A loop histidine, the second of two in a row, sits among acidic and hydrophobic side chains at the site this nanobody covers on its target, an exonuclease domain-containing protein from Psychroflexus. All structures and binding effects here are computed predictions, and none has been measured.

Target sequence: MNWLKNIFTDTSNYPDYWKDYAAAFQQKNKQRVVVLDSETTGLNPAKDKILSIGAVALHETIISVKDQFSVLVKQDFNSAESVLIHGIVKNSSHDYLTEAEAIQQLLEFIGSAKIIGHHIQFDIHMINLVLKKLNLPNLKNKVEDTSDLYAKFKGVHHPIQKSLDDLCTEFNIPKKDRHTALGDAFLTAQVYQRLLIQ

Starting nanobody: QVQLVESGGGLVQAGGSLRLSCAASGFAISLAYMYWYRQAPGKEREWVAAINNDGSSTEYADSVKGRFTISRDNAKNTVYLQMNSLKPEDTAVYYCYVGIKGEYWGQGTQVTVSA

This is the structural model for those sequences.
């Protein structure tokens, strides 16, 4: 009779880095917020894949420049796609992580922090697809979109859609380092700061 | 490539109803909030309705609240706007919109409400 085996199997199958991540929610650091962005091959979750993840932490409302995360993710593509992607970044081949390595480092970085991003639900879904491939649950973090924060900032009860570029222009934020996940995460963090001040 | 294609517009008498559709391609609408906007002749484009990614939350402009209903069918990758009790003031081009790693607009569908 295998009812004892069924009772206990749910707790023994996760790797230690997941268990550590889950345990972090017992003693949340409510002062730490993580702004996250990813770069992908496209916007179709059925075929597109994560190429990089960038994130930067804020403590209370202050961006911590030394508390940041940036990884490139190794992906298997057909020969044409592989040449294009590797041609752009092939000088840093030792910097590529597998999806499993990238997820482990990401979970260690974000901990129990709230995640902020611009159009963030897409990034969360793509990360959750990688977790699913690894037989792991979805992210546990609370998530908030800068588009929703911007609506609150303007004092309206409906979403207001602006691009990251338009928000940067509105708040006089120089648009440096576009086209990298970390650069966009840093720009988004500055927008977030402006949205919190008022 | 992300595309949004609206349909279902037309001419209708005041008090009538129309159902607009927005067929999306190049992304999954389940990953995004979806929006309807409209633009009347000589006016600025204005927000009409929004629906979150799983449909659990909807919001409406005051001018349409109680008359219009936004909905989604994620399996068909399509968003709808049910417009009831139409008024001449609802005459506009109606646009579907999404923000997902960029901003995308449909080409619009004309709704004309005659007195």
């Amino acid at each position: 009779m295998n009812w004892l085996k069924n009772i206990f199997t749910d707790t023994s199958n996760y790797p230690d880095y997941w268990k550590d991540y889950a345990a972090a929610f017992q003693q949340k650091n409510k002062q730490r917020v993580v702004v996250l962005d990813s770069e992908t091959t496209g916007l179709n979750p059925a075929k597109d894949k994560i190429l990089s993840i960038g994130a930067v932490a804020l403590h209370e409302t202050i961006i911590s420049v030394k508390d940041q995360f940036s990884v490139l993710v190794k992906q298997d593509f057909n020969s044409a796609e592989s040449v294009l992607i590797h041609g752009i970044v092939k000088n840093s081949s030792h910097d590529y992580l597998t999806e499993a390595e990238a997820i482990q480092q990401l979970l260690e970085f974000i901990g129990s922090a709230k995640i902020i991003g611009h159009h963030i639900q897409f990034d969360i879904h793509m990360i959750n697809l990688v977790l699913k491939k690894l037989n792991l649950p979805n992210l546990k973090n609370k998530v908030e979109d800068t588009s929703d924060l911007y609506a609150k900032f303007k004092g309206v009860h409906h979403p207001i859609q602006k691009s990251l570029d338009d928000l940067c222009t509105e708040f006089n934020i120089p648009k440096k380092d576009r086209h990298t996940a970390l650069g966009d995460a840093f720009l988004t963090a500055q927008v977030y700061q402006r949205l919190l001040i008022q | 490539q992300v595309q949004l294609v609206e349909s279902g517009g037309g001419l209708v008498q005041a008090g009538g109803s129309l159902r607009l559709s927005c067929a999306a391609s190049g992304f999954a609408i389940s990953l995004a909030y979806m929006y309807w906007y409209r633009q009347a002749p000589g006016k600025e484009r204005e927000w009409v309705a929004a629906i979150n990614n799983d449909g659990s939350s909807t919001e409406y402009a005051d001018s349409v609240k109680g008359r219009f209903t936004i909905s989604r069918d994620n399996a068909k990758n399509t968003v709808y706007l049910q417009m009831n009790s139409l008024k001449p003031e609802d005459t506009a081009v109606y646009y579907c919109y999404v923000g997902i790693k960029g901003e995308y607009w449909g080409q619009g569908t004309q709704v004309t409400v005659s007195a």

Numbering runs sequentially along each chain, with no antibody scheme. That histidine is target H119, and it hydrogen-bonds to the backbone of binder K101, a CDR3 residue that forms salt bridges with target D37 and D123. Each step mutates the current lead, initially the starting nanobody, and is compared with it.

## Step 1: L31K/E59T/E103N

What effect does L31K/E59T/E103N have on the binder's affinity for the target?

Result: Predicted affinity decreases. In the lead, CDR1 residue L31 rests against target P45, F122 and H125, CDR2 residue E59 grazes target H157, and CDR3 residue E103 hydrogen-bonds to the backbone of target K162 and S163. The variant cannot be placed reliably on the target, and no single mutation can be blamed.

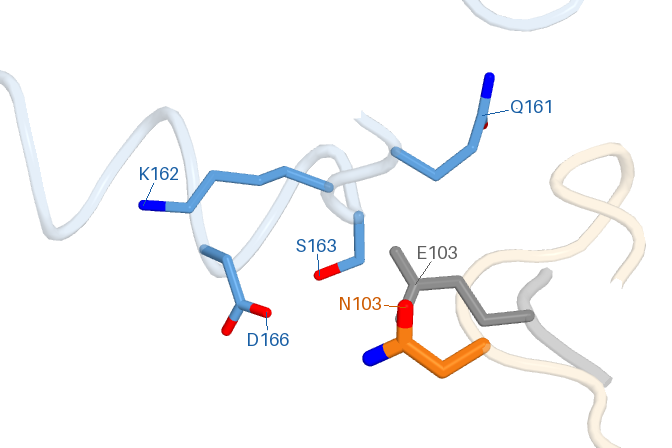
E103N, laid onto the earlier pose near target Q161, K162, S163 and D166, with the old side chain gray, the new one orange and target residues blue. Each close-up shows one of several predicted models, with close polar atoms joined by dashes; the discussion ignores those that don't recur across predictions.

## Step 2: G99F

If G99F were made, would binding suffer?

Result: Yes, binding is predicted to suffer. G99 in CDR3 only brushes target H119 and Q161, and with phenylalanine no dependable binding arrangement emerges. A rigid ring may fit poorly among these polar residues.

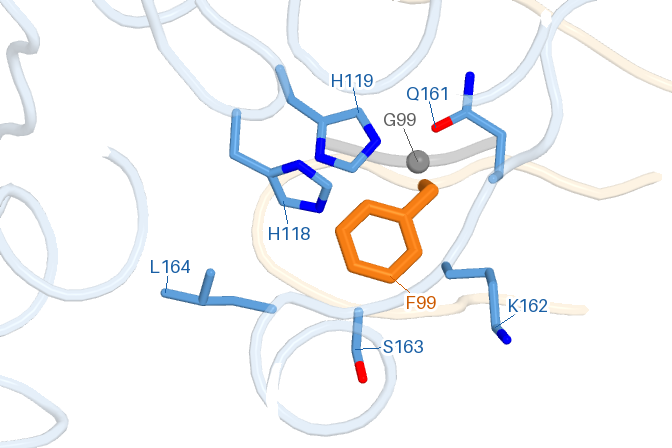
G99F beside target H118, H119, Q161, K162 and S163.

## Step 3: I100L

Does I100L help or hurt?

Result: It hurts predicted binding. I100 in CDR3 lies against target F122, whereas the leucine variant has no clear placement. The two side chains are alike in size and hydrophobicity, so shape probably matters.

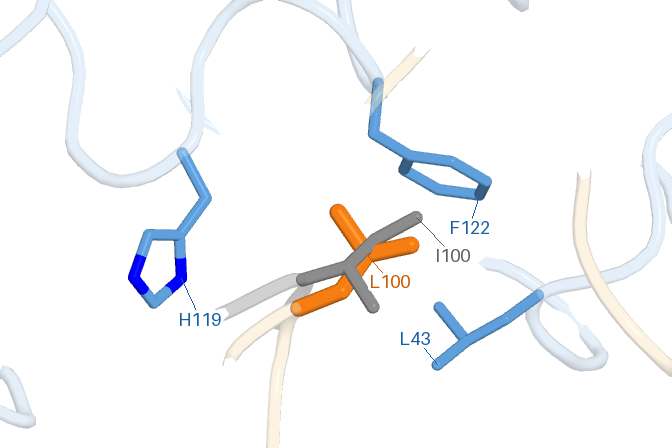
I100L beside target L43, H119 and F122.

## Step 4: I100G

How does I100G affect affinity?

Result: Computed affinity decreases. Glycine removes the side chain that meets target F122, and the modelled complex becomes uncertain. Lost packing and a floppier CDR3 are both plausible causes.

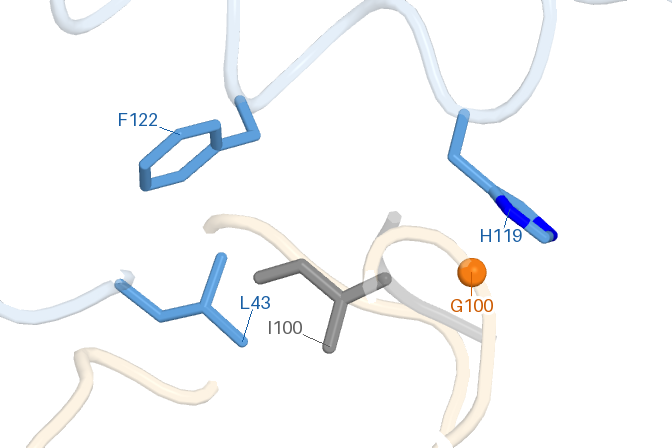
I100G with target L43, H119 and F122.

## Step 5: G99H

Would binding suffer with G99H?

Result: Yes, it is expected to suffer. Glycine's faint contacts with target H119 and Q161 give way to an unresolved interface. Histidine is polar, yet it loses as phenylalanine does, suggesting that rings are hard to accommodate here.

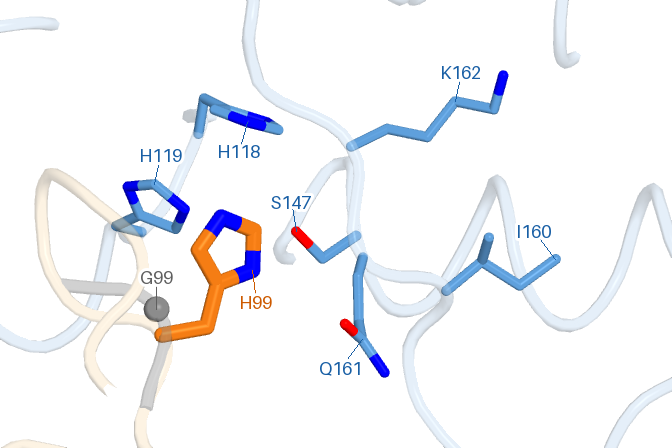
G99H near target H118, H119, S147, Q161 and K162.

## Step 6: Y104D

Does Y104D help or hurt?

Result: It hurts, according to the prediction. Y104 in CDR3 lightly touches target L43, and the aspartate variant finds no convincing position. A short, charged side chain is probably a poor neighbour for leucine.

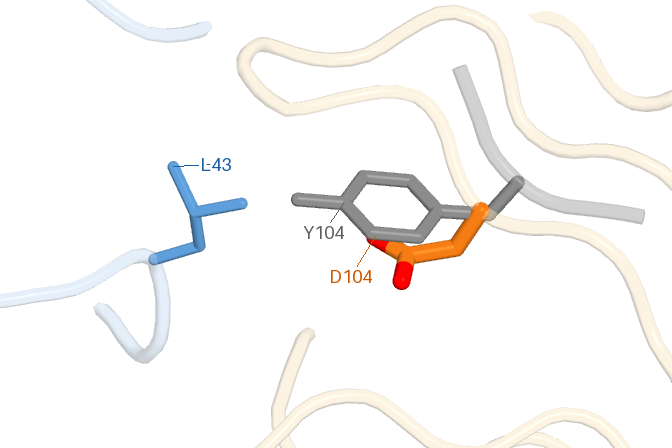
Y104D beside target L43.

## Step 7: S57N/G102E/E103N

What does S57N/G102E/E103N do to affinity?

Result: There is no discernible effect on predicted affinity, so the lead stays. Binder position 57, in CDR2, has no lasting target contact either way. In CDR3, G102E trades a slight contact with target H119 for slight ones with target R178 and H179. E103N gives up hydrogen bonds to the backbone of target K162 and S163 but removes a negative charge near target D166, effects that may offset each other.

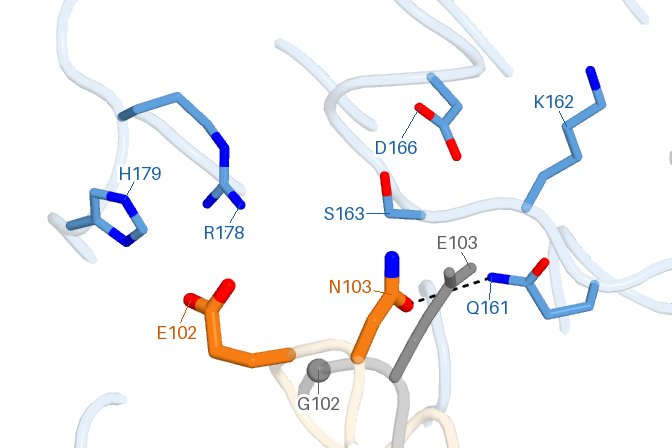
E103N and G102E with target K162, S163, D166, R178 and H179.

## Step 8: Y104L

If Y104L were made, would binding suffer?

Result: Yes, modelled binding suffers. Leucine could in principle replace tyrosine's light contact with target L43, but this variant has no trustworthy fit. Taken with Y104D, this suggests that the aromatic ring matters, perhaps by supporting the binder's own loop.

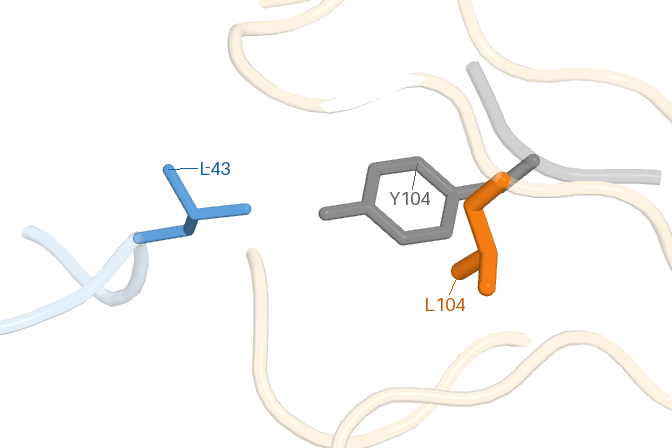
Y104L beside target L43.

## Step 9: G102D

Does G102D help or hurt?

Result: Neither, as predicted binding is about the same, and the mutation is not kept. Like glycine, aspartate merely skims target H119, so the added charge appears to find no useful partner.

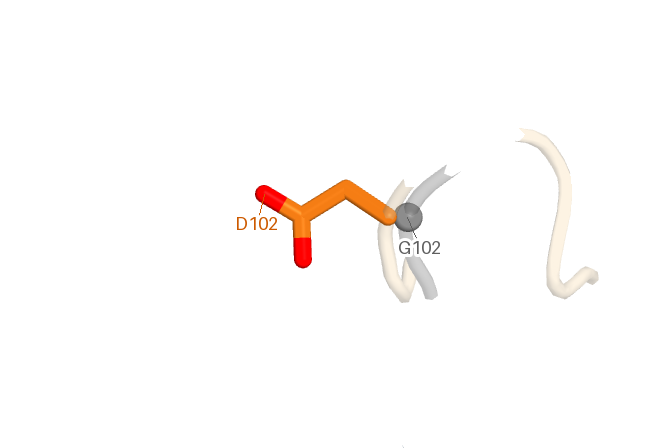
G102D, with no target residue near enough to draw.

## Step 10: F27L

What is the effect of F27L on affinity?

Result: Computed affinity shows no discernible change, and F27 stays. This CDR1 ring packs against target L43, which leucine hardly reaches. Elsewhere, binder Y33 gains packing and a hydrogen bond with target D148, and the backbone of binder G99 hydrogen-bonds to target H119, possibly making up the difference.

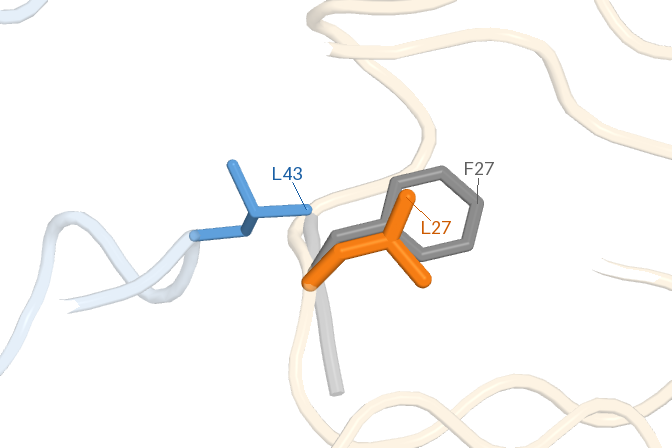
F27L beside target L43.

## Step 11: I100T

Would binding suffer if I100T were made?

Result: Yes, the prediction is that it would. Threonine branches like isoleucine but is smaller and more polar, and the variant cannot be positioned with confidence. Branching alone seems insufficient to replace isoleucine against target F122.

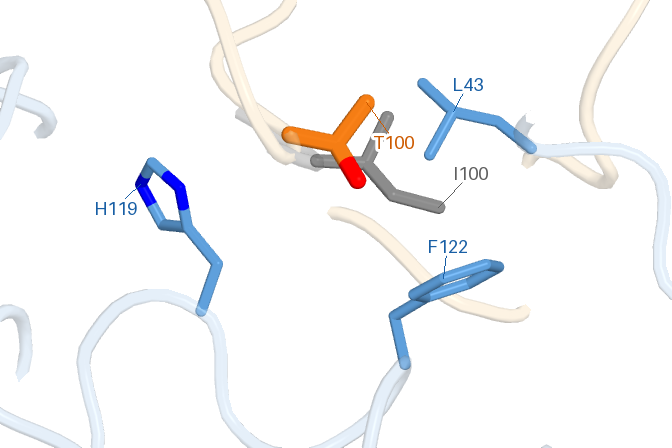
I100T near target L43, H119 and F122.

## Step 12: L31D

Does L31D help or hurt?

Result: It helps predicted binding by a large margin, and this variant becomes the current lead. Leucine packs against target P45, F122 and H125. Aspartate lets go of the proline, keeps the other contacts and adds a hydrogen bond to H125. A carboxylate can accept a hydrogen bond from histidine, as leucine cannot, which probably contributes to the gain. The loss with lysine in step 1 fits this reading, although other mutations accompany it.

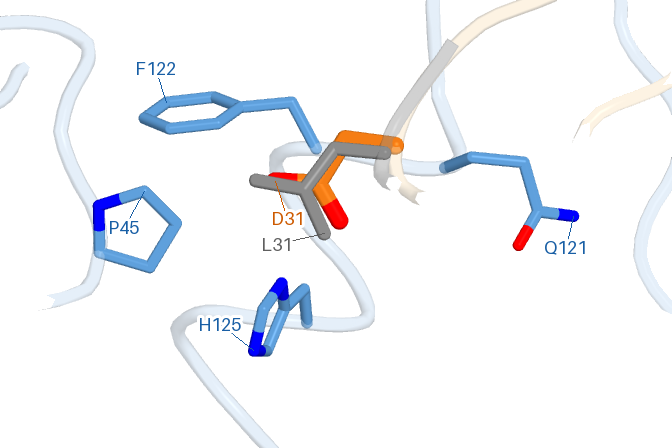
L31D with target P45, Q121, F122 and H125.

## Step 13: Y33W

How does Y33W affect the affinity of the lead carrying L31D?

Result: Predicted affinity increases, and Y33W joins the current lead. Tyrosine at this CDR1 position rests on target P159, while tryptophan covers both H158 and P159. Its broader ring system probably offers this target loop a better packing surface. Binder K101 also gains a hydrogen bond to the backbone of target H118.

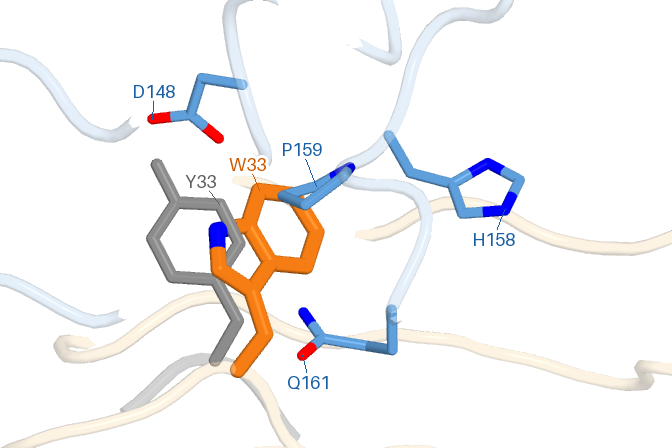
Y33W with target D148, H158, P159 and Q161.

## Step 14: G102S

If G102S were made, would binding suffer?

Result: Yes, computed binding suffers. Serine and glycine both just graze target H119, but binder K101 loses its hydrogen bond to the backbone of target H118. Serine may shift the neighbouring lysine. The acidic replacements tolerated in steps 7 and 9 come from a lead without that bond to lose.

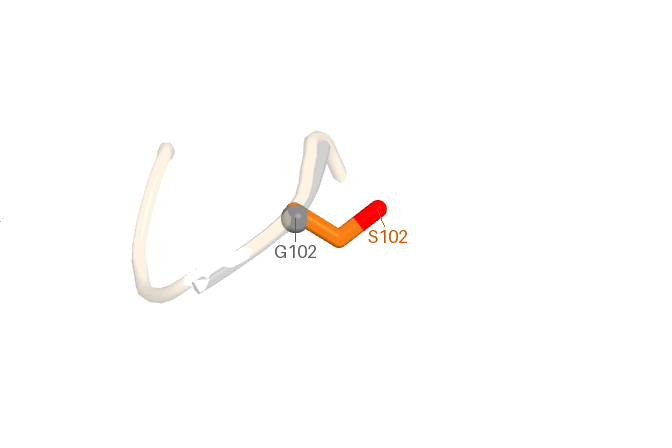
G102S, with no target residue within drawing range.

## Step 15: N53R/G99E/Y104F

Does N53R/G99E/Y104F help or hurt?

Result: It helps predicted binding, and all three mutations enter the current lead. In CDR2, N53 scarcely reaches target Q121, whereas arginine packs against it and forms salt bridges with target D145 and D148. Binder E99 replaces glycine's faint contacts with a hydrogen bond to target H119 and packing against target H119, K162 and S163. A flexible acid may fit where the rings tried earlier do not. Binder F104 lies against target L43, as tyrosine does in the preceding lead.

Elsewhere, binder W33 gains a hydrogen bond to target D148, and binder K101 swaps its backbone hydrogen bond with target H119 for packing. Packing is lost between binder Y97 and target Q161, and between binder I100 and target F122. The new polar contacts plausibly outweigh these losses, but no one mutation can take the credit.

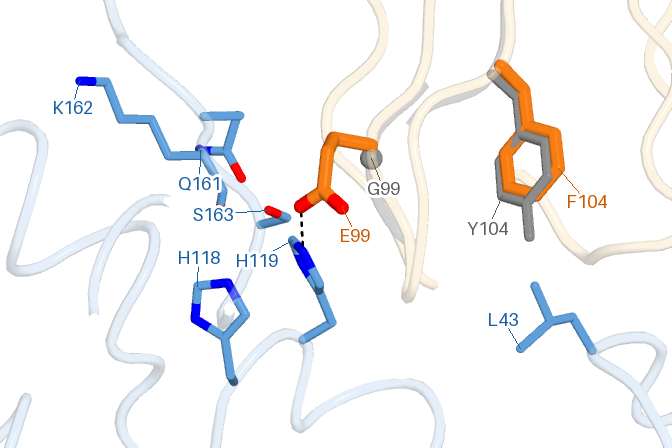
G99E and Y104F with target L43, H118, H119, K162 and S163.

## Step 16: I100Y

What effect does I100Y have on affinity?

Result: Predicted affinity decreases sharply. Binder I100 now only brushes target L43, H119 and F122. Tyrosine presses against the latter two, but binder F27 loses its packing with target L43, and binder E99 its packing with target H119. The bulky ring may make its own contacts by displacing others.

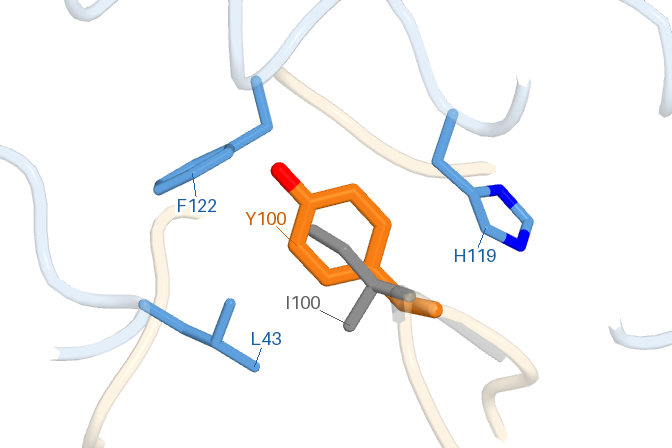
I100Y beside target L43, H119 and F122.

## Step 17: G26F/E59G/I100V

Would binding suffer with G26F/E59G/I100V?

Result: Yes, binding is expected to suffer. G26 in CDR1 shares a backbone-to-backbone hydrogen bond with target N44, while phenylalanine only skims target L43 and N44. E59G removes packing against target P159, and I100V loses a slight contact with target F122. Any of these could contribute.

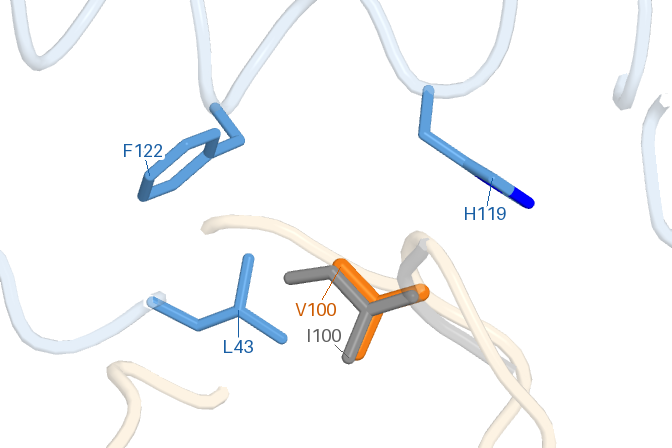
I100V with target L43, H119 and F122.

## Which design comes out ahead?

The lead from step 15, carrying L31D/Y33W/N53R/G99E/Y104F, is the best overall. It is predicted to bind far better than the starting nanobody, and its interface is modelled with confidence.

Final sequence: QVQLVESGGGLVQAGGSLRLSCAASGFAISDAWMYWYRQAPGKEREWVAAINRDGSSTEYADSVKGRFTISRDNAKNTVYLQMNSLKPEDTAVYYCYVEIKGEFWGQGTQVTVSA

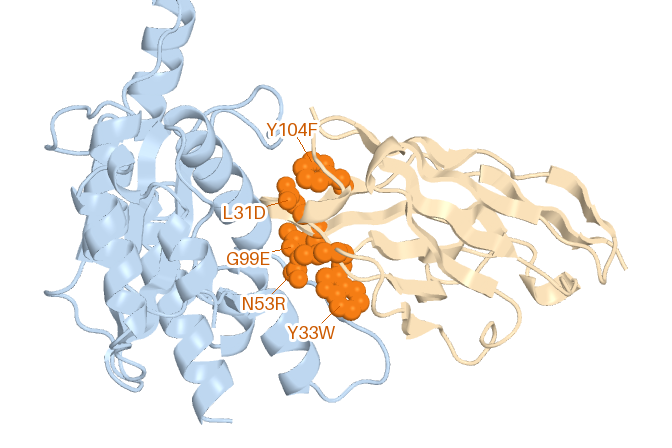
The whole final complex, with the target pale blue, the binder pale orange and the side chains that differ from the start as orange spheres.

## What does this target want from a binder?

The predictions favor acids facing target H125 and H119, and bases facing the target's aspartates. The clearest case is binder D31 at target H125. Binder E99 at target H119 and binder R53 at target D145 and D148 are supported only as a group with F104. Binder K101 bridges target D37 and D123 in both the starting and final designs, though no step tests it.

They also favor aromatic rings against the target's loops: tryptophan at binder position 33, joining binder Y35 and W47 around target P159, and phenylalanine or tyrosine at binder position 104 beside target L43. Binder F27 also meets that leucine, but F27L is tolerated in the starting design.

Within the binder, the predictions argue against rings at 99, aspartate or leucine at 104, and serine at 102. Isoleucine is best kept at 100, where every variant tried fares worse, even tyrosine with its closer packing against the target.